# Designing a minibinder for a Lentisphaerota pyrophosphokinase

The target is 2-amino-4-hydroxy-6-hydroxymethyldihydropteridine pyrophosphokinase from Lentisphaerota.

Target sequence: MNPDPASRNTSARSAGTEVFLAFGTSKGDRESFVLSALDELKKGNFIIQKVSPLYETDPVDCEDGVPPFLNGVLQGVWNGSAEELLDLCQSIERRAGRPEKHNSRQSRELDLDIILFGQTIIRTERLTVPHPRAFQRSFVLVPMNDIAPDAVFPDRGKTVSALLRGLSAPGGIRPYSAKL

Starting minibinder: QDESAFGEFLVQLREKFEEEFDKFWEKWDKKYEELREKVRKSAKKLTKKEIKEKYEKFQEEFQKDRQKFLEELESQ

Co-folded model of the target and the binder:
Amino acid sequence: MNPDPASRNTSARSAGTEVFLAFGTSKGDRESFVLSALDELKKGNFIIQKVSPLYETDPVDCEDGVPPFLNGVLQGVWNGSAEELLDLCQSIERRAGRPEKHNSRQSRELDLDIILFGQTIIRTERLTVPHPRAFQRSFVLVPMNDIAPDAVFPDRGKTVSALLRGLSAPGGIRPYSAKL
Amino acid sequence: QDESAFGEFLVQLREKFEEEFDKFWEKWDKKYEELREKVRKSAKKLTKKEIKEKYEKFQEEFQKDRQKFLEELESQ
């Protein structure tokens, strides 16, 4: 039995967890909200490694006049717990959103969702990881495939590319030309 | 690194035992949905601590069953 992690040292402490976050915004200066979210993540010690191309997607179950969503996925490293990352994501969403009372026509300018947290499956009150609906959503899978086609959804036992190929109706999504 | 190897293991295992994988997840997705619904219906009668404990117990049972499930498939 070899109990000495120091001699291996490759897994000592600061490896962190590979994380995929999805972001979406449909109101206001969409590009500005995305850039601000990236900056806030960095300030919160989330180590961003890859950001996908952006996509414009048609709103589902929305009233007339709702603008298209701007969506993307990022990959990075997080050294804390999944709950601590959720707290960070929610604080960023609050800073981007306006109080419902102040602006009664909308609730949020930015969504940040944890899609994968390493290969961990989490099913608590606060957190479902992998995200429970991402495996069937083109606005997650398309950008995620751009940066990590071989990433695996551990609850599905399938790669991102396999899940994307399996979608029956991947419409309503198109490239968005802005660079981040 | 270890997570990439584990992901590949899951892909290979799923490909070999697709039906068993689907049944395992159908069972646990149903159990999770039932827990969430039960908590939602009882939310006014339960404290935040009690709700957290119910989910912690569920998570423990799920992880133990998942480990057993993966080990059983791997042994075949």

Every structure and every effect on binding described here comes from computation, not experiment.

## Helix 2 and the loop around target Arg123

The first mutant, S42N, replaces a serine in the binder's helix 2 that has no lasting contact with the target. Predicted affinity is essentially unchanged. Asn42 also stays clear of the target, which probably explains the tolerance. The starting sequence remains the working design.

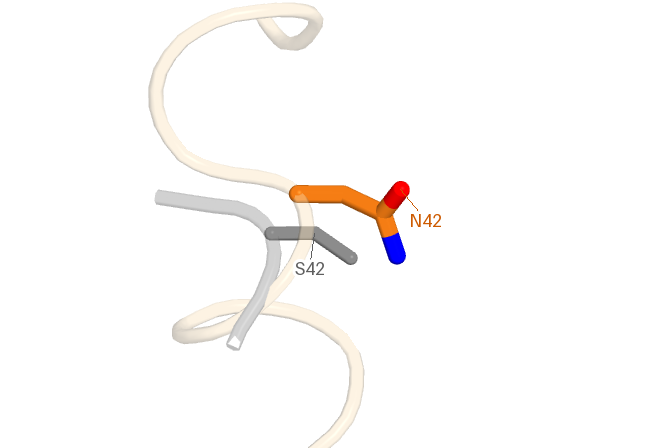
S42N, with the old side chain gray and the new one orange; target residues, blue in these close-ups, are too distant to appear. Each close-up shows one of several predicted models, with close polar atoms joined by dashes; only those that persist from model to model count as bonds in the text.

Next comes E3D/W25L/Y32E/Q59R. Binder Glu3 rests against target Gly118 and Gln119, near the like-charged Glu18. Binder Trp25 lies on target Ile121, Arg123 and Asp155, hydrogen-bonding to the Asp155 backbone. Binder Tyr32 contacts target Arg123 and hydrogen-bonds to Thr128 and the Thr124 backbone, while binder Gln59 bonds to the backbone of target Ile121 and Arg123. The mutant comes out far behind in the prediction, with no reliable placement on the target. Stripping rings and hydrogen bonds from around target Arg123 is a plausible cause, but no single substitution can be blamed.

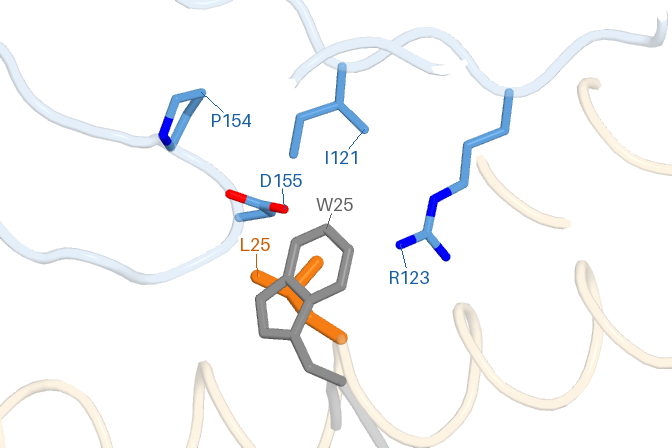
W25L, overlaid on the earlier pose, with target Ile121, Arg123, Pro154 and Asp155.

R36P changes another helix 2 residue without a steady target contact. It is predicted to weaken binding severely, and no trustworthy complex emerges. Proline lacks the backbone NH that a helix needs, so it probably distorts the segment carrying binder Tyr32.

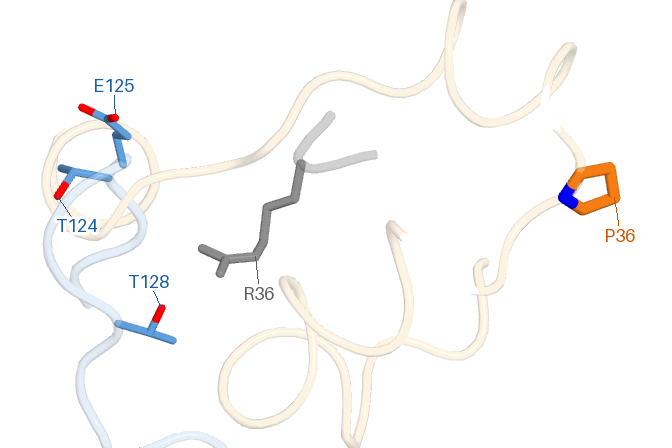
R36P, overlaid on the earlier pose, near target Thr124, Glu125 and Thr128.

E3R/Y32W/F58G/Q59E revisits binder Glu3, Tyr32 and Gln59, and also replaces Phe58 in helix 3, which leans on target Arg123. The predicted effect is strongly negative. Binder Arg3 and Gly58 make no steady contact, Trp32 keeps only target Arg123, and Glu59 merely grazes the loop. Binder Trp25, Trp28 and Asp29 also lose their hold on target Arg123, including the Asp29 salt bridge. The cluster around that arginine seems to depend on its members supporting one another.

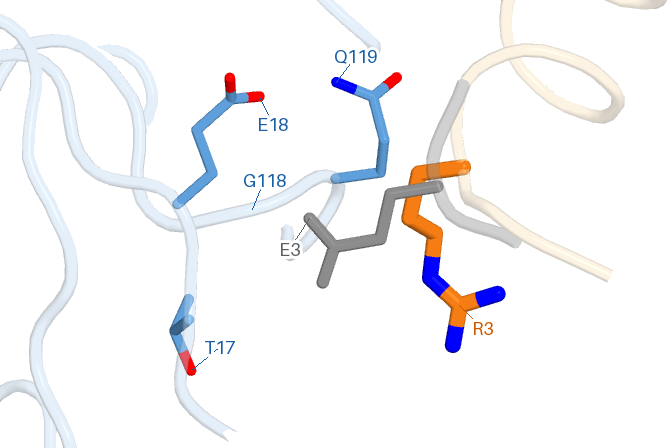
E3R beside target Thr17, Glu18, Gly118 and Gln119.

## The contacts of helices 1 and 3

In helix 1, V11N replaces a valine that sits against target Val152 and Lys158. Predicted affinity falls. Asn11 hydrogen-bonds to the backbone of target Gly157 but gives up the valine's contacts. A polar amide is probably a poor exchange for nonpolar contact here, even with a new hydrogen bond.

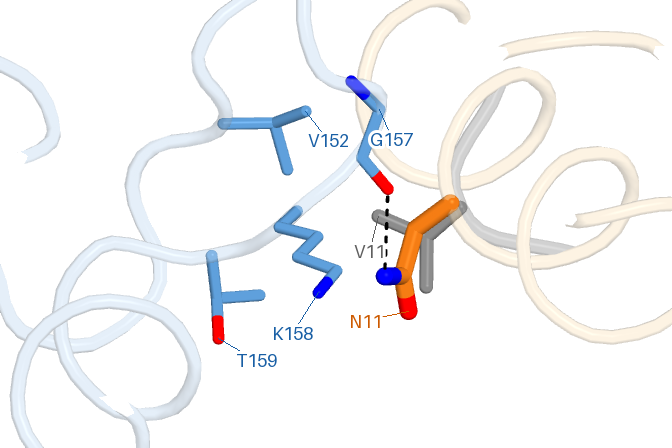
V11N among target Val152, Gly157, Lys158 and Thr159.

Y55K removes a helix 3 ring that covers target Thr124 and Glu125. This is expected to hurt badly, and the binder's position becomes uncertain. Although lysine could in principle pair with the glutamate, the loop appears to need a broad, flat surface more than an opposite charge.

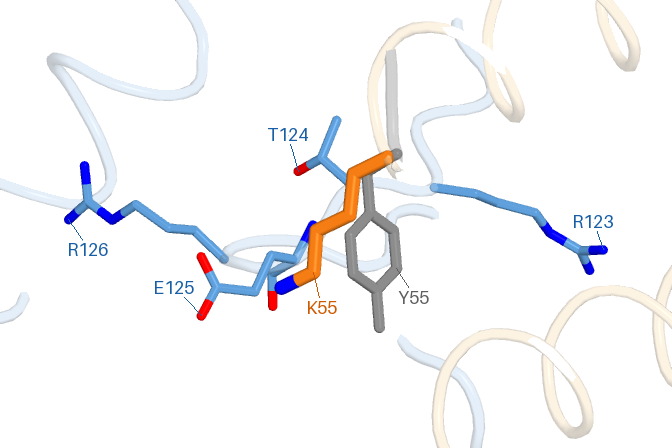
Y55K, overlaid on the earlier pose, with target Arg123, Thr124, Glu125 and Arg126.

L10I alters the helix 1 leucine that touches target Pro154. The mutant comes out ahead in the prediction and becomes the working design. Ile10 keeps the proline contact, while binder Arg14 gains contact with target Lys158 and binder Phe21 with target Arg156 and Gly157. Binder Glu3 also no longer sits close to target Glu18. Branching nearer the backbone may let helix 1 settle differently, improving the fit of other residues.

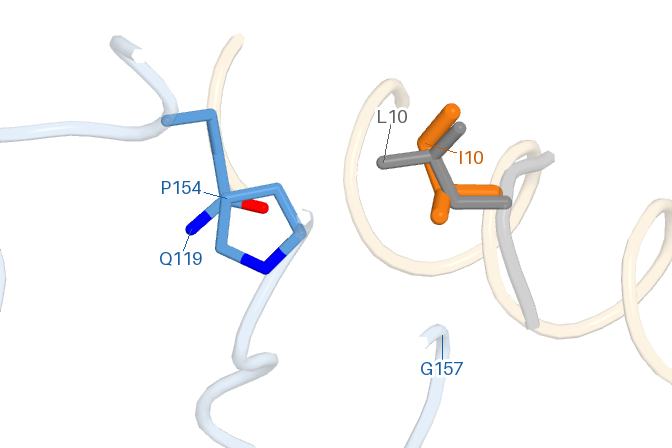
L10I with target Gln119, Pro154 and Gly157.

F6L/E8L/F9K/Q59L follows. In the working design, binder Phe6 touches target Pro3, Asp4, Pro5 and Gln119, binder Phe9 touches target Pro3, and binder Glu8 has no steady partner. Binder Gln59 retains its bonds to the loop backbone. The predicted effect is negative. None of the new helix 1 residues holds the target, and Leu59 touches target Arg123 but has no side-chain group for hydrogen bonding. The recently gained contacts of binder Arg14 and Phe21 also vanish, so the cost could lie in either helix.

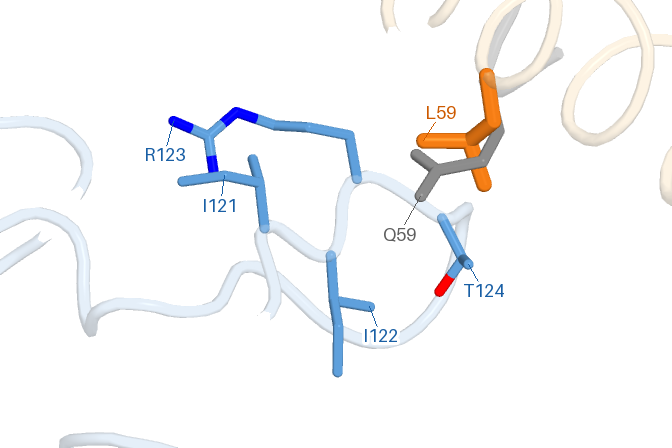
Q59L facing target Ile121, Ile122, Arg123 and Thr124.

## The aromatic side chains and their neighbors

S4K/I10L/Y32F/Y55F changes the noncontacting binder Ser4, restores leucine opposite target Pro154, and removes the hydroxyls from the tyrosines along target Arg123 to Thr128. Predicted affinity drops. Lys4 finds no partner, and Leu10 and Phe55 keep their predecessors' contacts, but Phe32 retains only target Arg123. Binder Trp25 and Trp28 lose that arginine. Undoing L10I may account for some of the decline, as may the lost hydrogen bonds at position 32.

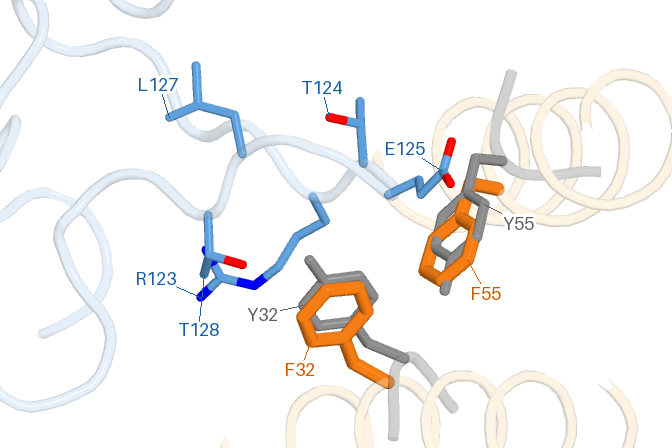
Y32F and Y55F along target Arg123, Thr124, Glu125, Leu127 and Thr128.

F6L/I10V/F21Y/F62R alters binder Phe6 by target Gln119 and the N-terminal residues, binder Ile10 on target Pro154, binder Phe21 on target Arg156 and Gly157, and binder Phe62 on target Ile121. Together they are predicted to weaken binding greatly, leaving no dependable docked arrangement. Putting a charge against the nonpolar isoleucine is one suspect, though smaller helix 1 side chains or the added hydroxyl could contribute.

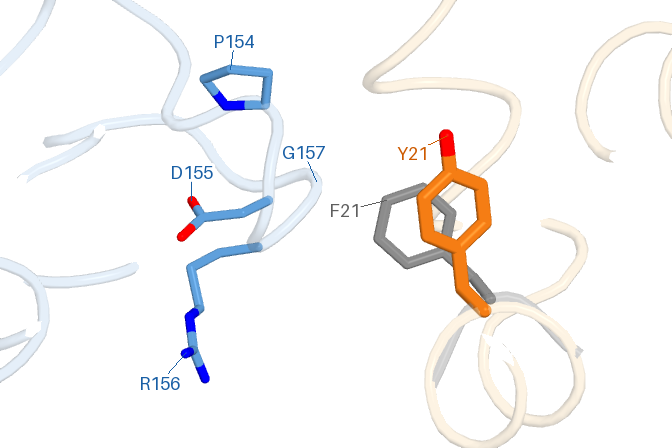
F21Y, overlaid on the earlier pose, with target Pro154, Asp155, Arg156 and Gly157.

F21W/W25F/S42N/R66Y swaps the ring types of binder Phe21, against target Arg156 and Gly157, and binder Trp25, against target Ile121, Arg123 and Asp155. It also changes the noncontacting Ser42 and helix 3's Arg66, which reaches target Ile121. The combination is predicted to strengthen binding, and all four substitutions enter the working design.

Trp21 touches target Gly157 and hydrogen-bonds to the Asp155 backbone, something a phenylalanine ring cannot do. Phe25 keeps target Ile121 and Asp155, and Tyr66 lays a ring on Ile121, although binder Trp28 loses its backbone bond to target Arg123. Asn42 touches nothing on the target and made no difference alone, so the aromatic substitutions are the likelier source of the gain, in unknown shares.

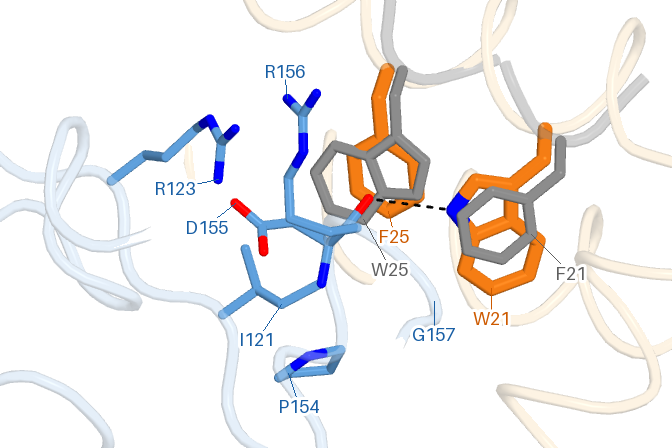
W25F and F21W with target Ile121, Arg123, Pro154, Asp155, Arg156 and Gly157.

I10H/V11M/W21R/Q59F replaces binder Ile10 on target Pro154, binder Val11 on target Val152 and Lys158, the newly placed Trp21, and the backbone-bonding Gln59. Predicted affinity falls sharply, and the model cannot place the binder with confidence. Arg21 might be repelled by target Arg156, and Phe59 cannot reproduce the amide's hydrogen bonds, but these effects cannot be separated from those in helix 1.

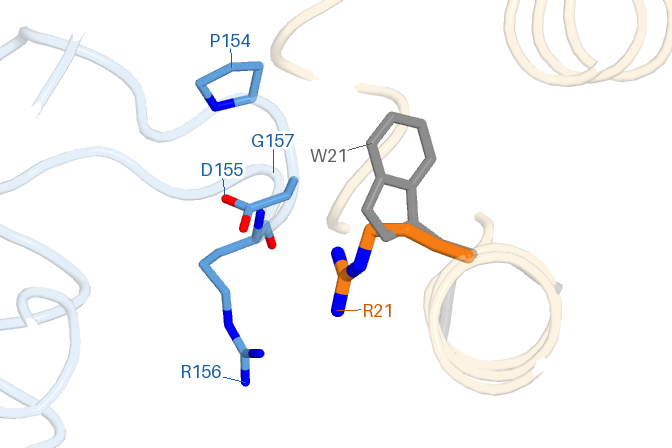
W21R, overlaid on the earlier pose, beside target Pro154, Asp155, Arg156 and Gly157.

R14N/Y32F/Y55F/Y66W again removes the hydroxyls of binder Tyr32 and Tyr55, and enlarges the ring at position 66 on target Ile121. It also replaces binder Arg14, which bonds to the target Arg156 backbone and touches Gly157 and the like-charged Lys158. The mutant comes out about level in the prediction and is not adopted.

Asn14 keeps the backbone bond and adds one to target Lys158, which also forms a salt bridge with binder Glu18. Binder Ile10 moves from target Pro154 to Val152 and Gly157. Phe55 and Trp66 keep their partners, while Phe32 touches target Arg123 and Thr124 without hydrogen bonding. Gains around the lysine may offset that loss, or the hydroxyls may simply matter little.

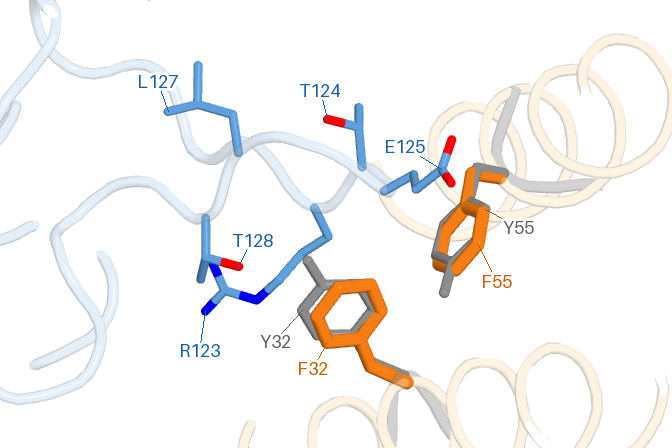
Y32F and Y55F against target Arg123, Thr124, Glu125, Leu127 and Thr128.

## The center and edges of the binding face

In E3N/V11T/F25A/F62I, binder Glu3 starts out only brushing target Thr17, Glu18, Gly118 and Gln119. Binder Val11 meets target Val152 and Lys158, while binder Phe25 and Phe62 share target Ile121. The mutant falls well behind in the prediction, and the binder shifts. Asn3 hydrogen-bonds to target Glu18 and Ile62 still reaches Ile121, but Thr11 and Ala25 hardly meet the target. New contacts elsewhere apparently cannot replace the lost nonpolar bulk.

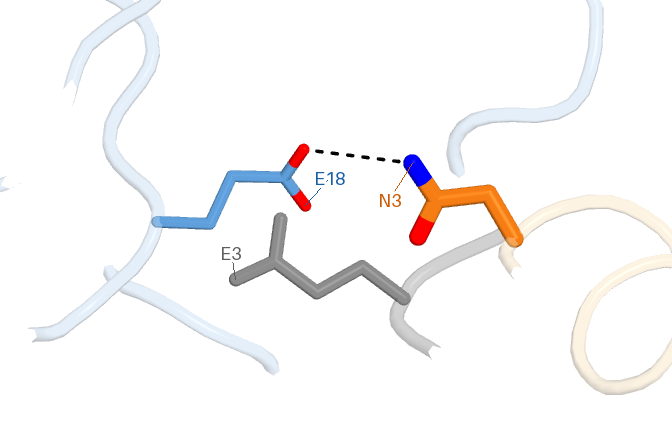
E3N near target Glu18, with the old binder overlaid on the new pose.

I10V/D29R/Y32R/R36Y shortens binder Ile10 on target Pro154 and changes the noncontacting Arg36. It also puts arginines in place of binder Asp29, the salt-bridge partner of target Arg123, and binder Tyr32, which spans target Arg123, Thr124 and Thr128. A large loss of affinity is predicted, with no credible bound structure. Repulsion between the new arginines and target Arg123 is a reasonable, though unisolated, explanation.

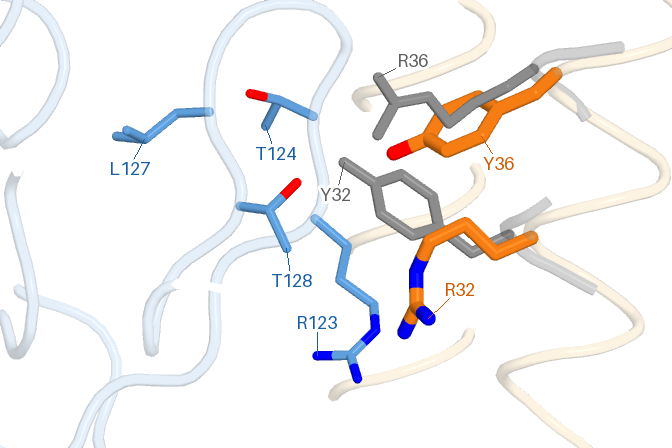
Y32R and R36Y, overlaid on the earlier pose, with target Arg123, Thr124, Leu127 and Thr128.

F6Y adds a hydroxyl to the binder ring that now touches only target Gln119. It is expected neither to help nor to hurt, and Phe6 stays. Tyr6 makes the same contact, suggesting that the hydroxyl has room but nothing useful to do.

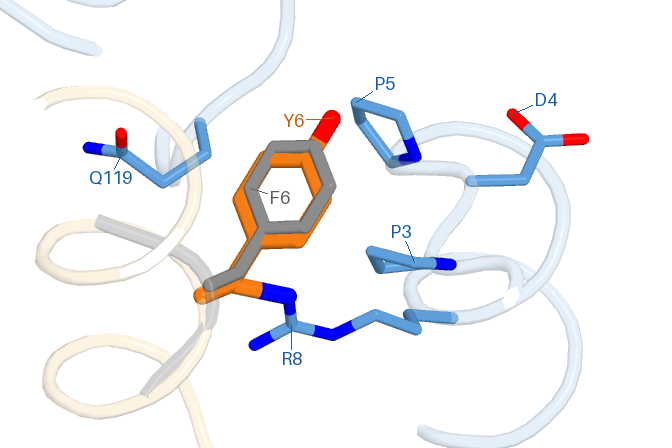
F6Y with target Pro3, Asp4, Pro5, Arg8 and Gln119.

F6W/D29E/Q59F/F62Y enlarges that same ring, lengthens binder Asp29 opposite target Arg123, and changes binder Gln59 and Phe62, both in contact with target Ile121. The predicted effect is heavily negative. The binder moves to another surface: Trp6 meets target Val142 and Ile173, Glu29 meets target Lys50, and Phe59 and Tyr62 gather around target Val51. These contacts probably reflect loss of the original fit rather than a useful alternative site.

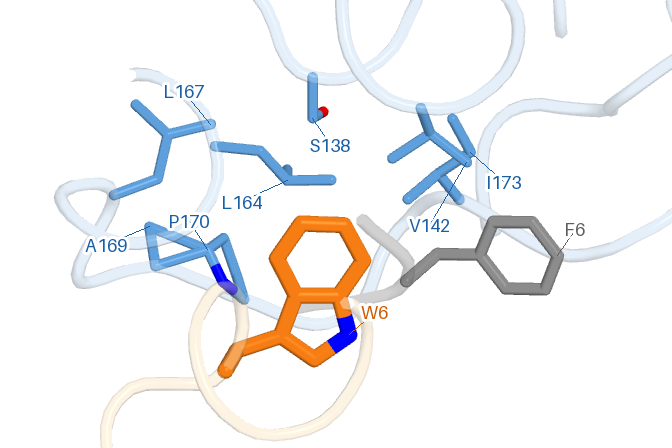
F6W near target Val142, Ile173 and their neighbors, with the old binder overlaid on the new pose.

Y32S removes the binder ring that lies on target Arg123 and Thr128, along with its hydrogen bonds to Thr128 and the Thr124 backbone. On its own, this is predicted to weaken binding. Ser32 makes no lasting contact, although binder Arg36 now bonds to target Thr128. A hydroxyl evidently offers little here without the ring's reach and surface.

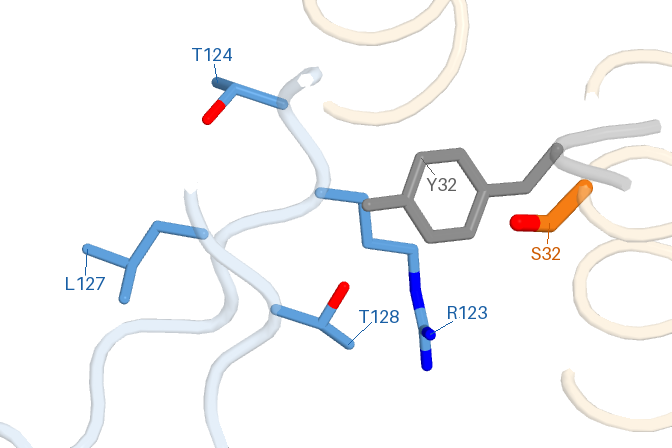
Y32S opposite target Arg123, Thr124, Leu127 and Thr128.

## The resulting design

The best design overall carries L10I/F21W/W25F/S42N/R66Y. It comes out ahead of the start in the prediction, and its interface is modelled with confidence.

Final sequence: QDESAFGEFIVQLREKFEEEWDKFFEKWDKKYEELREKVRKNAKKLTKKEIKEKYEKFQEEFQKDYQKFLEELESQ

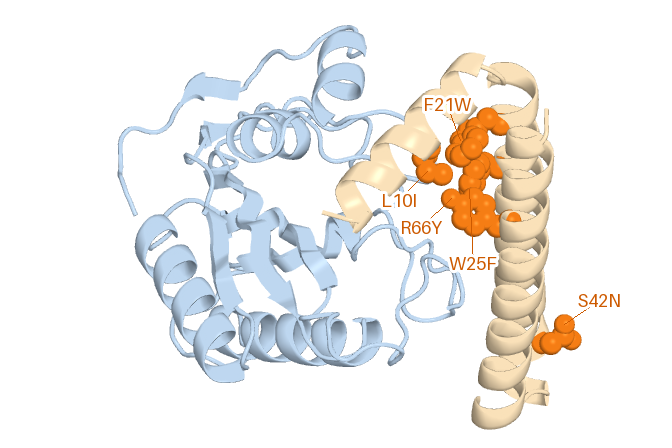
The final complex, with the target pale blue, the binder pale orange and side chains that differ from the start as orange spheres.

## What this target wants from a binder

The predictions favor a binder that grips two loops, target Ile121 to Thr128 and target Val152 to Lys158. On the first, they favor aromatic rings at binder positions 25, 62 and 66 around target Ile121, and at 32, 55 and 58 along target Arg123 to Thr128. Phenylalanine at 32 and 55 can be tolerated in some combinations. Binder Asp29 supplies the countercharge to target Arg123, while the amides of binder Gln59 and Gln63 bond to the loop's backbone. Every mutant that replaces Gln59 has lower predicted affinity, though none changes it alone.

On the second loop, the predictions favor branched nonpolar side chains, isoleucine at binder position 10 and valine at 11. Tryptophan at 21, paired with phenylalanine at 25, and arginine or possibly asparagine at 14 provide hydrogen bonds to the target backbone. Position 6 accepts phenylalanine or tyrosine, and position 42 serine or asparagine.

The predictions argue against proline within helix 2, an amide at position 11, small or charged replacements for the central rings, and probably positive charge facing target Arg123.